The target was a PIN domain-containing protein from Chloroflexota, possibly a single domain of it, and the binder was a nanobody (VHH). Numbering runs sequentially along each chain, not by an antibody scheme.

Target: MNDRPPIFVDTGPWIGLMDPRDQWRNDAEREMATLNQQGRILVTTNWVLAEAYTGLVDRISRAAIARLRAMVYESSLIKVVRIDEFIEIAAWRKFLRYDDKDVSMTDCTSFAVMEQFGLNMAFTFDEHFRQVGFLALPQIDQE

Starting design: EVQLVESGGGVVQPGGSLRLSCVASRIDFSESVLAWYRQTPGNQRDWLATIQNGGETSYADSVKGRFTVSRDNAKNTVYLQMNSLRPEDTALYYCRDLFDNYWGQGTLVTVSS

The two are predicted to dock like this:
């Protein structure tokens, strides 16, 4: 049985899934439904989740944010990687390397996780993932 | 309890080769994603190579072309073949189960004349 690689999930999809008014809401719901139907393992990080909770604080209730957290940590198909000192220093090196890109430190921790964990595809609305060489979902139609 | 046990470390001359082994117990090895790291004195552990449960591999730039990671699911073992060794490869080498976050105790490799 071919085991497909896990998909990394960035901040934007989490926000889009939880905020009905988010510009990416429909895209986030559609792509997540596809990934769930495929039985894909999803990977995110505690730093990405913190970014999502912070971004949602003025958009939805604290109770709704708590439900997001519960759903993520209760799912057997979602793995939350904790950013440890080994990932953080690798991310710092990437942050310095991308000196003229508008790439956040959180993005660099995500890139380091993807590199070290052998993930090549991200569910994201952030173009930086493609710019540094990863594949991104939702797939952009190219004809 | 989960155990990862590295072996195969030793002393080798520059330009030489070593093969490290990491035997895993009490994990679902065929579903595990495994990686090798190393730690030089005074530094953090650096990622070297990863092997997916399906066998796909990836490498840090510093070892690409010299090191090869492989796995034998029947023996619950992951290997690191290290060729063209240099003095800067001297380190304590660890294997890691990435998603369950288990580490071995490490095996020492010394590259010196």
């Amino acid at each position: 049985m071919n085991d497909r690689p896990p998909i990394f999930v960035d901040t934007g999809p989490w926000i889009g899934l939880m905020d009905p008014r988010d510009q990416w809401r429909n895209d986030a719901e559609r792509e997540m439904a596809t990934l769930n139907q495929q039985g894909r393992i999803l990977v995110t990080t505690n730093w990405v989740l913190a970014e999502a909770y912070t971004g949602l604080v003025d958009r939805i209730s604290r109770a709704a944010i708590a439900r997001l957290r519960a759903m993520v940590y209760e799912s057997s198909l979602i793995k939350v990687v904790r950013i440890d000192e080994f990932i953080e220093i690798a991310a710092w090196r990437k942050f310095l390397r991308y000196d003229d890109k508008d790439v956040s430190m959180t993005d660099c921790t995500s890139f380091a996780v993807m590199e070290q964990f052998g993930l090549n595809m991200a569910f994201t609305f952030d173009e930086h993932f493609r710019q540094v060489g990863f594949l991104a979902l939702p797939q952009i139609d190219q004809e | 309890e989960v155990q990862l046990v590295e072996s195969g470390g030793g002393v080798v001359q520059p330009g030489g080769s070593l093969r490290l082994s990491c035997v895993a117990s009490r994990i679902d090895f065929s579903e595990s994603v495994l990686a090798w790291y190393r730690q030089t004195p005074g530094n953090q552990r650096d990622w070297l190579a990863t092997i997916q449960n399906g066998g796909e591999t990836s490498y840090a730039d510093s070892v690409k072309g010299r090191f090869t990671v492989s796995r034998d699911n029947a023996k619950n073992t992951v290997y690191l073949q290290m060729n063209s060794l240099r003095p800067e490869d001297t380190a304590l080498y660890y294997c890691r189960d990435l998603f369950d976050n288990y580490w071995g105790q490490g095996t020492l490799v010394t590259v010196s004349s």

All structures were modelled, and every binding effect is a prediction drawn from them, not a measurement.

The starting design met the target with both framework and loops. In the framework, Y37 hydrogen-bonded to target Q116, while W47 lay against target E115 and Q116 and bonded to the latter's backbone. Binder R45 and W103 rested on target F86, binder Q44 met I89, and binder D46 formed a salt bridge with R93. From CDR2, T50 and Q52 hydrogen-bonded to the target backbone along Q116, F117 and G118. From CDR3, R96 paired with target D84, and L98 and F99 gathered around target F117.

## Step 1: N53→R and F99→T

Binder N53, in CDR2, had no persistent contact, while F99 lay against target V43, K79 and F117. The pair was predicted to be unfavorable for binding. R53 gained a hydrogen bond to the backbone of target N2, but T99 held no lasting contact and binder Q52 lost its bond to G118. Losing the ring probably outweighed the new bond, though the mutations were not separated.

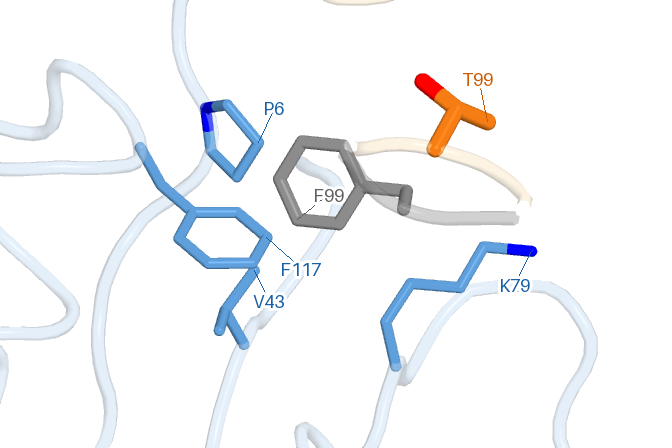
F99→T near target P6, V43, K79 and F117, with the old side chain gray, the new one orange and target residues blue. The close-ups each come from a single predicted structure, whose polar contacts are dashed; the text counts only contacts that most of the models share.

## Step 2: F99→V

The running best was still the starting design, and this time only its ring against target V43, K79 and F117 was replaced. The mutation left the predicted hold much looser. The binder could not be placed reliably. Valine is hydrophobic but short, and probably could not span the surface that phenylalanine covered.

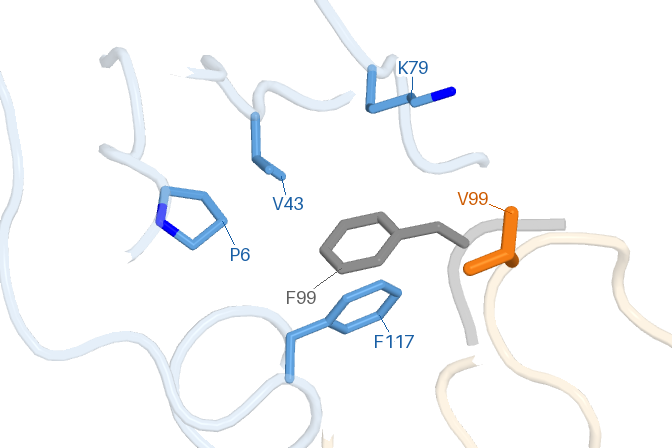
F99→V beside target P6, V43, K79 and F117.

## Step 3: T50→Y and F99→W

Binder T50 had hydrogen-bonded to the backbone of target Q116, and F99 had covered V43, K79 and F117. After these mutations, a large loss in affinity was predicted. No dependable pose emerged. Both replacements were bulkier, so crowding was plausible at either site.

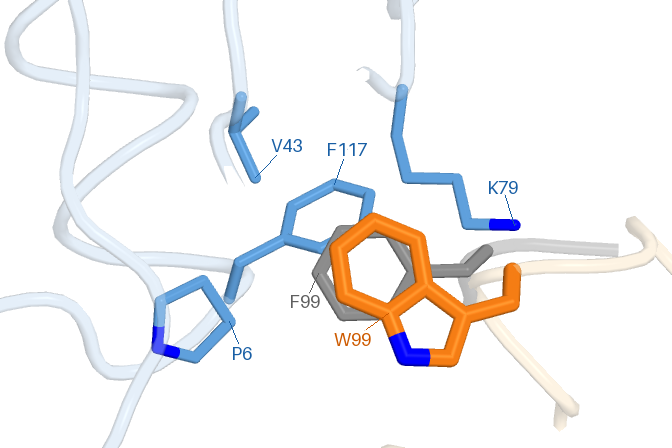
F99→W with target P6, V43, K79 and F117.

## Step 4: T50→V and R96→P

Binder T50 supplied the bond to target Q116's backbone, and R96 the salt bridge to D84. The combination was computed to be strongly unfavorable, with no trustworthy placement. Valine resembles threonine but lacks its hydroxyl, while proline removes the charge and constrains the loop. Either could have been responsible.

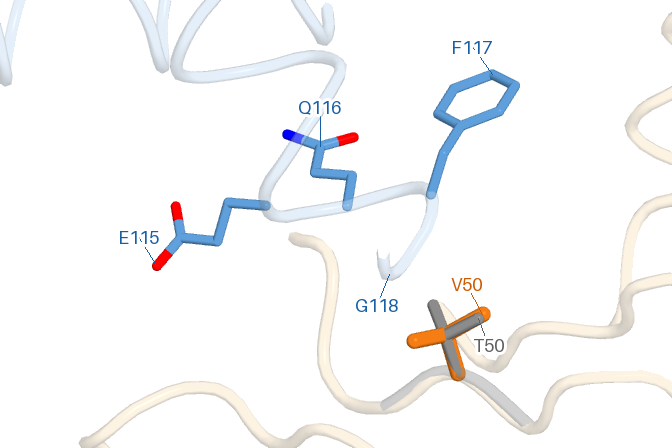
T50→V laid onto the earlier design's pose, near target E115, Q116, F117 and G118.

## Step 5: T50→W and F99→W

Tryptophan replaced both binder T50, bonded to target Q116's backbone, and F99, which touched V43, K79 and F117. The modelled hold became far looser, and the binder's position was uncertain. As in step 3, the added bulk may not have fitted, but neither site could be singled out.

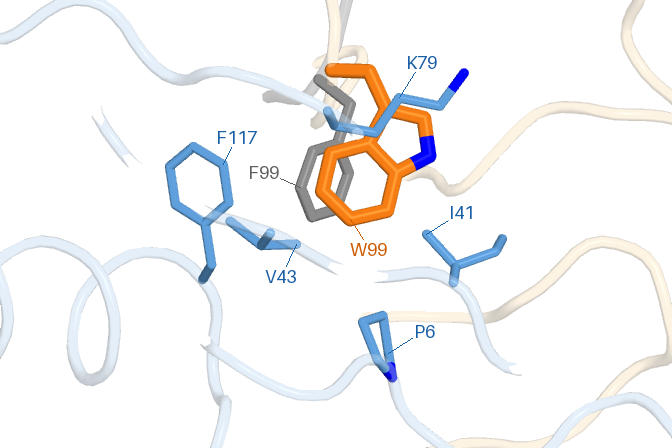
F99→W among target P6, I41, V43, K79 and F117.

## Step 6: R96→Y

Binder R96, the salt-bridge partner of target D84, was changed alone. A steep loss in affinity was predicted, and no convincing complex formed in the model. Tyrosine can donate a hydrogen bond but has no positive charge to offer a carboxylate, which suggested that the charge pairing mattered.

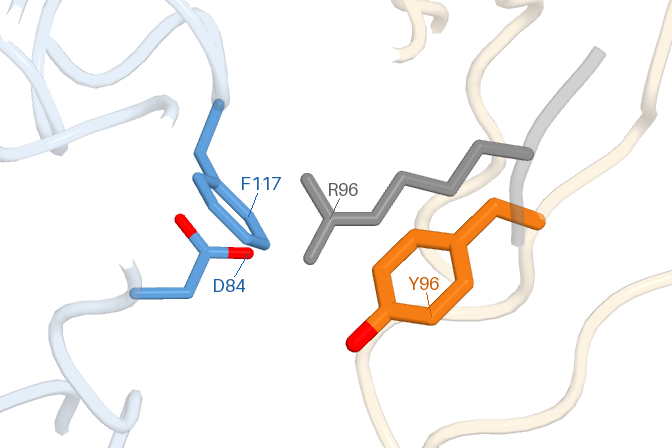
R96→Y next to target D84 and F117.

## Step 7: R96→T and L98→R

In CDR3, R96 had paired with target D84 and L98 had leaned on F117. These mutations were predicted to be highly unfavorable. The pose was unresolved. An arginine two positions along evidently did not rescue the loss of R96, and may have brought its own cost by putting charge on a hydrophobic contact.

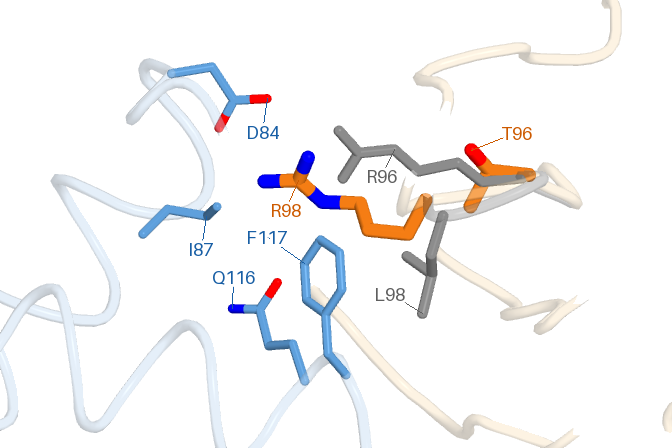
L98→R and R96→T laid onto the earlier design's pose, with target D84, I87, Q116 and F117.

## Step 8: E56→R and R96→H

Binder E56, in CDR2, only grazed target P5, while R96 held D84. The pair left the computed hold much weaker, without a reliable binding arrangement. Histidine is shorter than arginine and mostly uncharged at neutral pH, so a broken salt bridge was a likely cause. The effect of reversing the charge at 56 remained unknown.

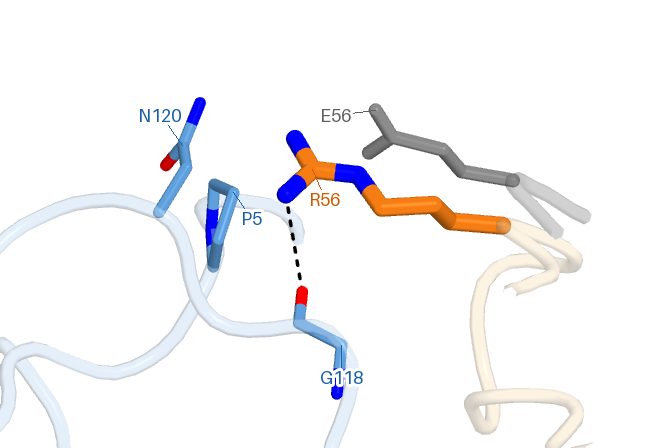
E56→R near target P5, G118 and N120.

## Step 9: E56→N and L98→K

Binder E56 brushed target P5, and L98 sat against F117. After both mutations, predicted affinity fell far below the running best. The model found no credible placement. As in step 7, a positive charge at 98 may have been costly to bury, though N56 could also have contributed.

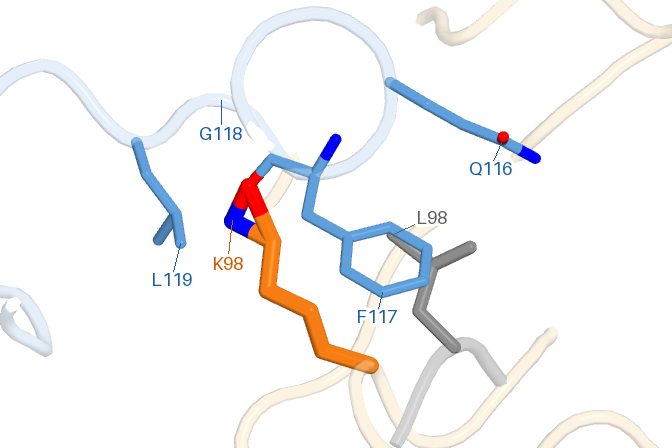
L98→K with target Q116, F117, G118 and L119.

## Step 10: L98→M

Binder L98, which touched target F117, was the only residue changed. The mutation was predicted to be favorable for binding. M98 kept the F117 contact and also lay against Q116. Methionine is nonpolar like leucine but unbranched and more flexible, which probably let it settle along both residues. This design became the running best, and M98 was carried forward.

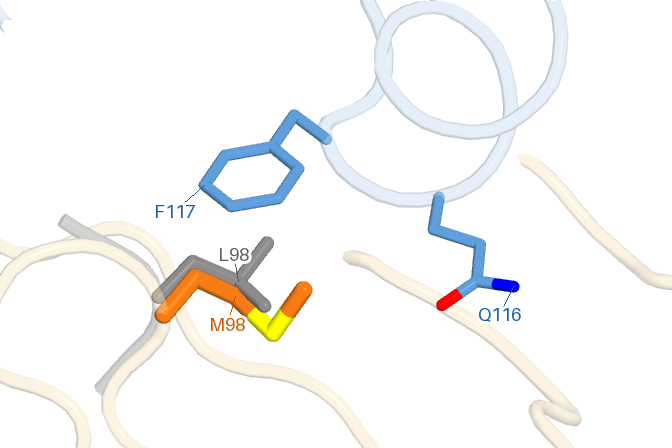
L98→M beside target Q116 and F117.

## Step 11: T50→D

In the running best, binder T50 bonded to target Q116's backbone and also rested on F117. Aspartate left the predicted hold far looser. No well-defined pose remained. A carboxylate cannot donate a hydrogen bond to a backbone carbonyl as a hydroxyl can, and its charge probably sat poorly against the aromatic ring.

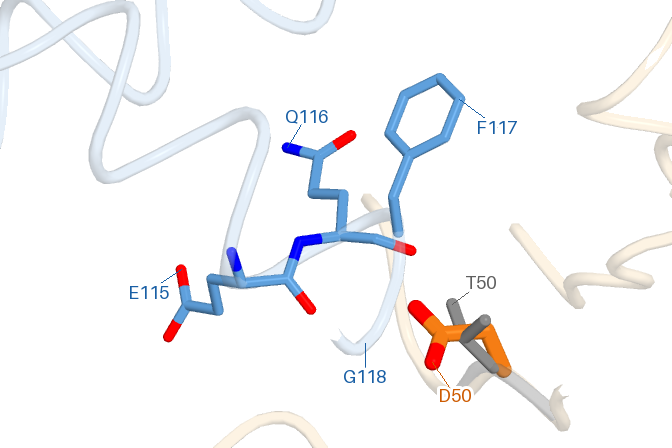
T50→D laid onto the earlier design's pose, beside target E115, Q116, F117 and G118.

## Step 12: T50→I and N101→S

Binder T50 engaged target Q116 and F117, while N101, in CDR3, made glancing contact with D84. A large loss in affinity was computed, and the complex could not be modelled with confidence. Isoleucine kept the branching but dropped the hydroxyl. That fitted a need for a small hydrogen-bond donor at 50, although S101 was not tested separately.

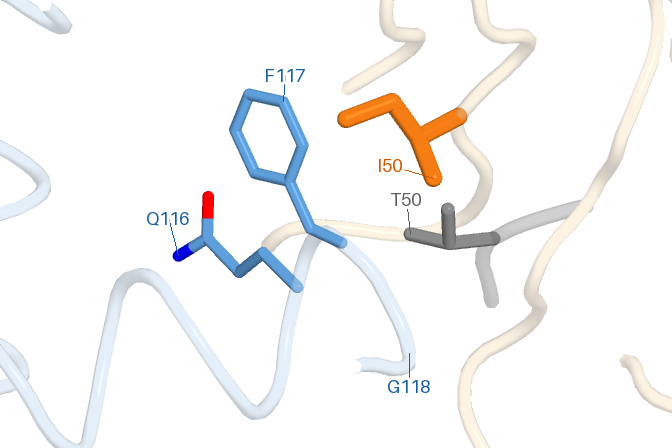
T50→I near target Q116, F117 and G118.

## Step 13: F99→N

Binder F99 now touched target V81 as well as V43, K79 and F117. Asparagine was predicted to be very unfavorable. N99 made no persistent contact, and a new hydrogen bond from binder S58 to the backbone of target E115 did not compensate. Like the valine result, this suggested that the patch needed a broad nonpolar side chain.

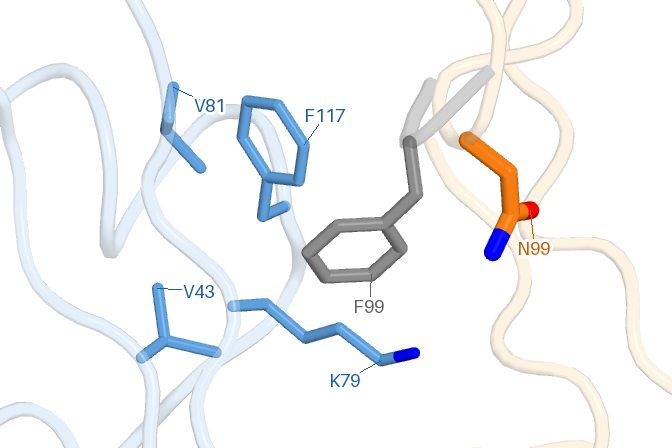
F99→N with target V43, K79, V81 and F117.

## Step 14: E31→D and N53→S

Neither binder E31, in CDR1, nor N53 had a lasting contact with the target. The two mutations left the modelled hold tighter. D31 and S53 made no lasting contact either, but neighboring Q52 now lay against target P5. A subtle loop adjustment was possible, though the contacts did not really explain the gain. Both mutations joined M98 in the running best.

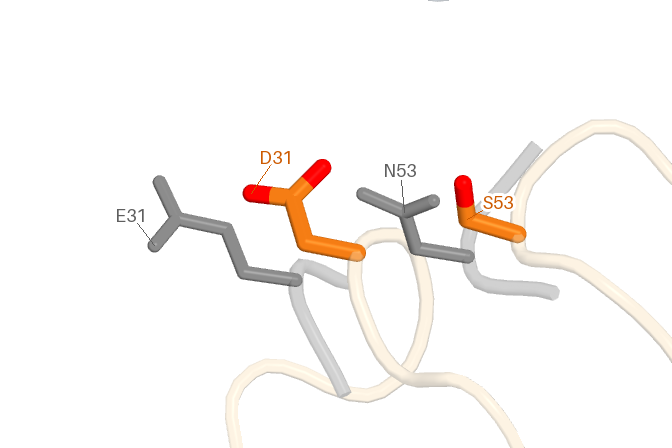
N53→S and E31→D, with no target residue close enough to be drawn.

## Step 15: S58→T and R96→T

Binder S58, in CDR2, skimmed target E115 and G118, and R96 bridged to D84. After the mutations, a major loss in affinity was expected. The binder had no dependable placement. Short, neutral threonine could not replace the salt bridge, making 96 the likelier cause, though the extra methyl at 58 was not cleared.

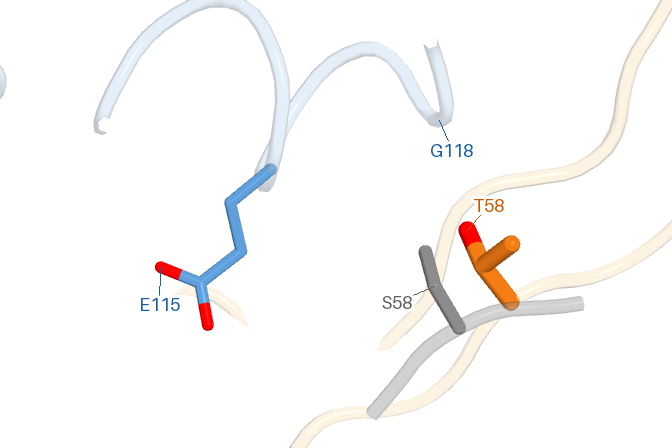
S58→T beside target E115 and G118.

## Step 16: R96→Y and F99→W

Binder R96 paired with target D84, and F99 covered V43, K79, V81 and F117. The combination was predicted to be strongly unfavorable, again with an uncertain pose. Y96 alone had caused a large predicted drop in step 6, so this said little about tryptophan beyond its offering no rescue.

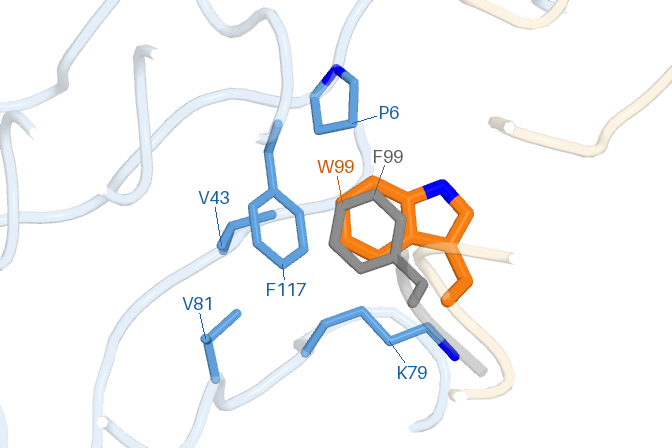
F99→W near target P6, V43, K79, V81 and F117.

## Step 17: R96→Q and M98→I

Binder R96 held target D84, and M98 lay along Q116 and F117. The mutations left the predicted hold much looser, and no reliable complex emerged. Glutamine kept polarity but lost the charge, while isoleucine stayed nonpolar but was shorter and branched near the backbone. Either change might have unsettled CDR3.

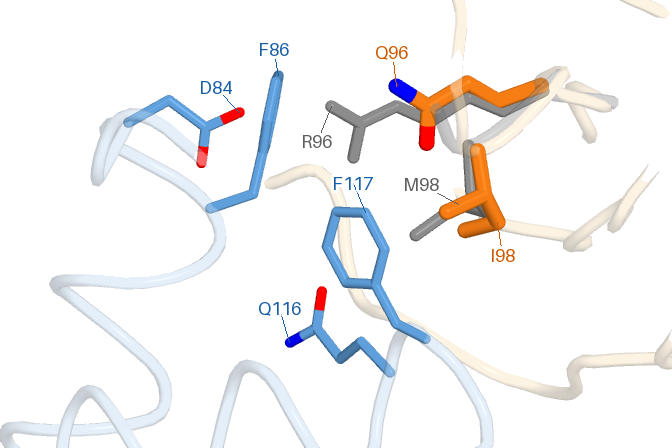
M98→I and R96→Q laid onto the earlier design's pose, with target D84, F86, Q116 and F117.

## Step 18: V33→F and E56→Q

Binder V33, in CDR1, only just reached target F117, and E56 brushed P5. After these mutations, a gain in affinity over the running best was predicted. F33 rested against target P6, Q56 lightly touched P5 and G118, and binder Q52 lost its contact with P5. Aromatic rings pair well with proline, so F33 plausibly helped, but its effect could not be separated from removing the charge at 56. Both mutations were kept.

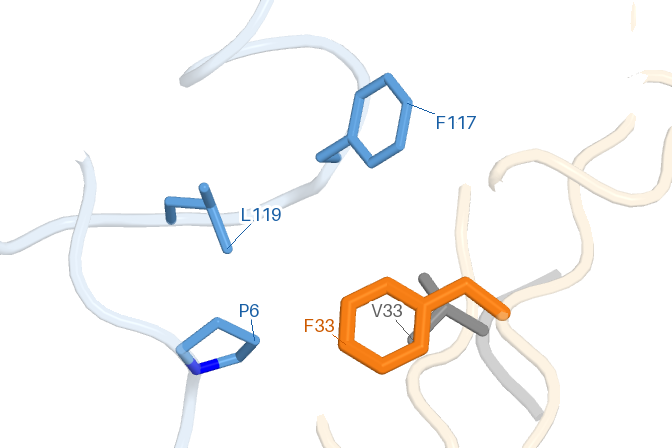
V33→F with target P6, F117 and L119.

## The final design

The best design overall came from step 18 and carried E31→D, V33→F, N53→S, E56→Q and L98→M. It was predicted to bind far better than the starting design, and its interface was modelled with confidence.

Final design: EVQLVESGGGVVQPGGSLRLSCVASRIDFSDSFLAWYRQTPGNQRDWLATIQSGGQTSYADSVKGRFTVSRDNAKNTVYLQMNSLRPEDTALYYCRDMFDNYWGQGTLVTVSS

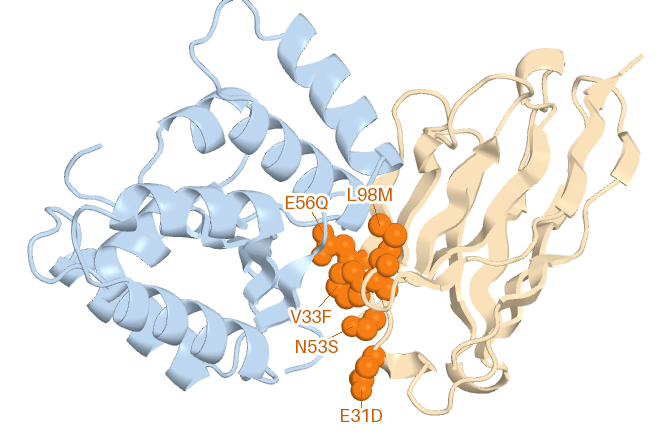
The whole final complex, with the target pale blue, the binder pale orange and side chains that differ from the start as orange spheres.

## What this target wants

The predictions favored a binder built around target Q116 and F117. That meant phenylalanine at binder 99 to span V43, K79, V81 and F117, a flexible nonpolar methionine at 98, and a small hydrogen-bonding threonine at 50. They also favored arginine at 96 for target D84, since every variant without it fared far worse. Binder Q52 and the framework residues Y37, Q44, R45, D46, W47 and W103 completed the interface, but were never varied.

Further predicted gains came at the edge, from F33 against target P6 together with neutral Q56, and from D31 with S53, each supported only as a pair. The clearest things to avoid were a small side chain at 99, loss of the charge at 96, and aspartate at 50. Tryptophan at 99, positive charge or isoleucine at 98, and aromatic or purely nonpolar residues at 50 also appeared only in poorly predicted designs, though always alongside another mutation.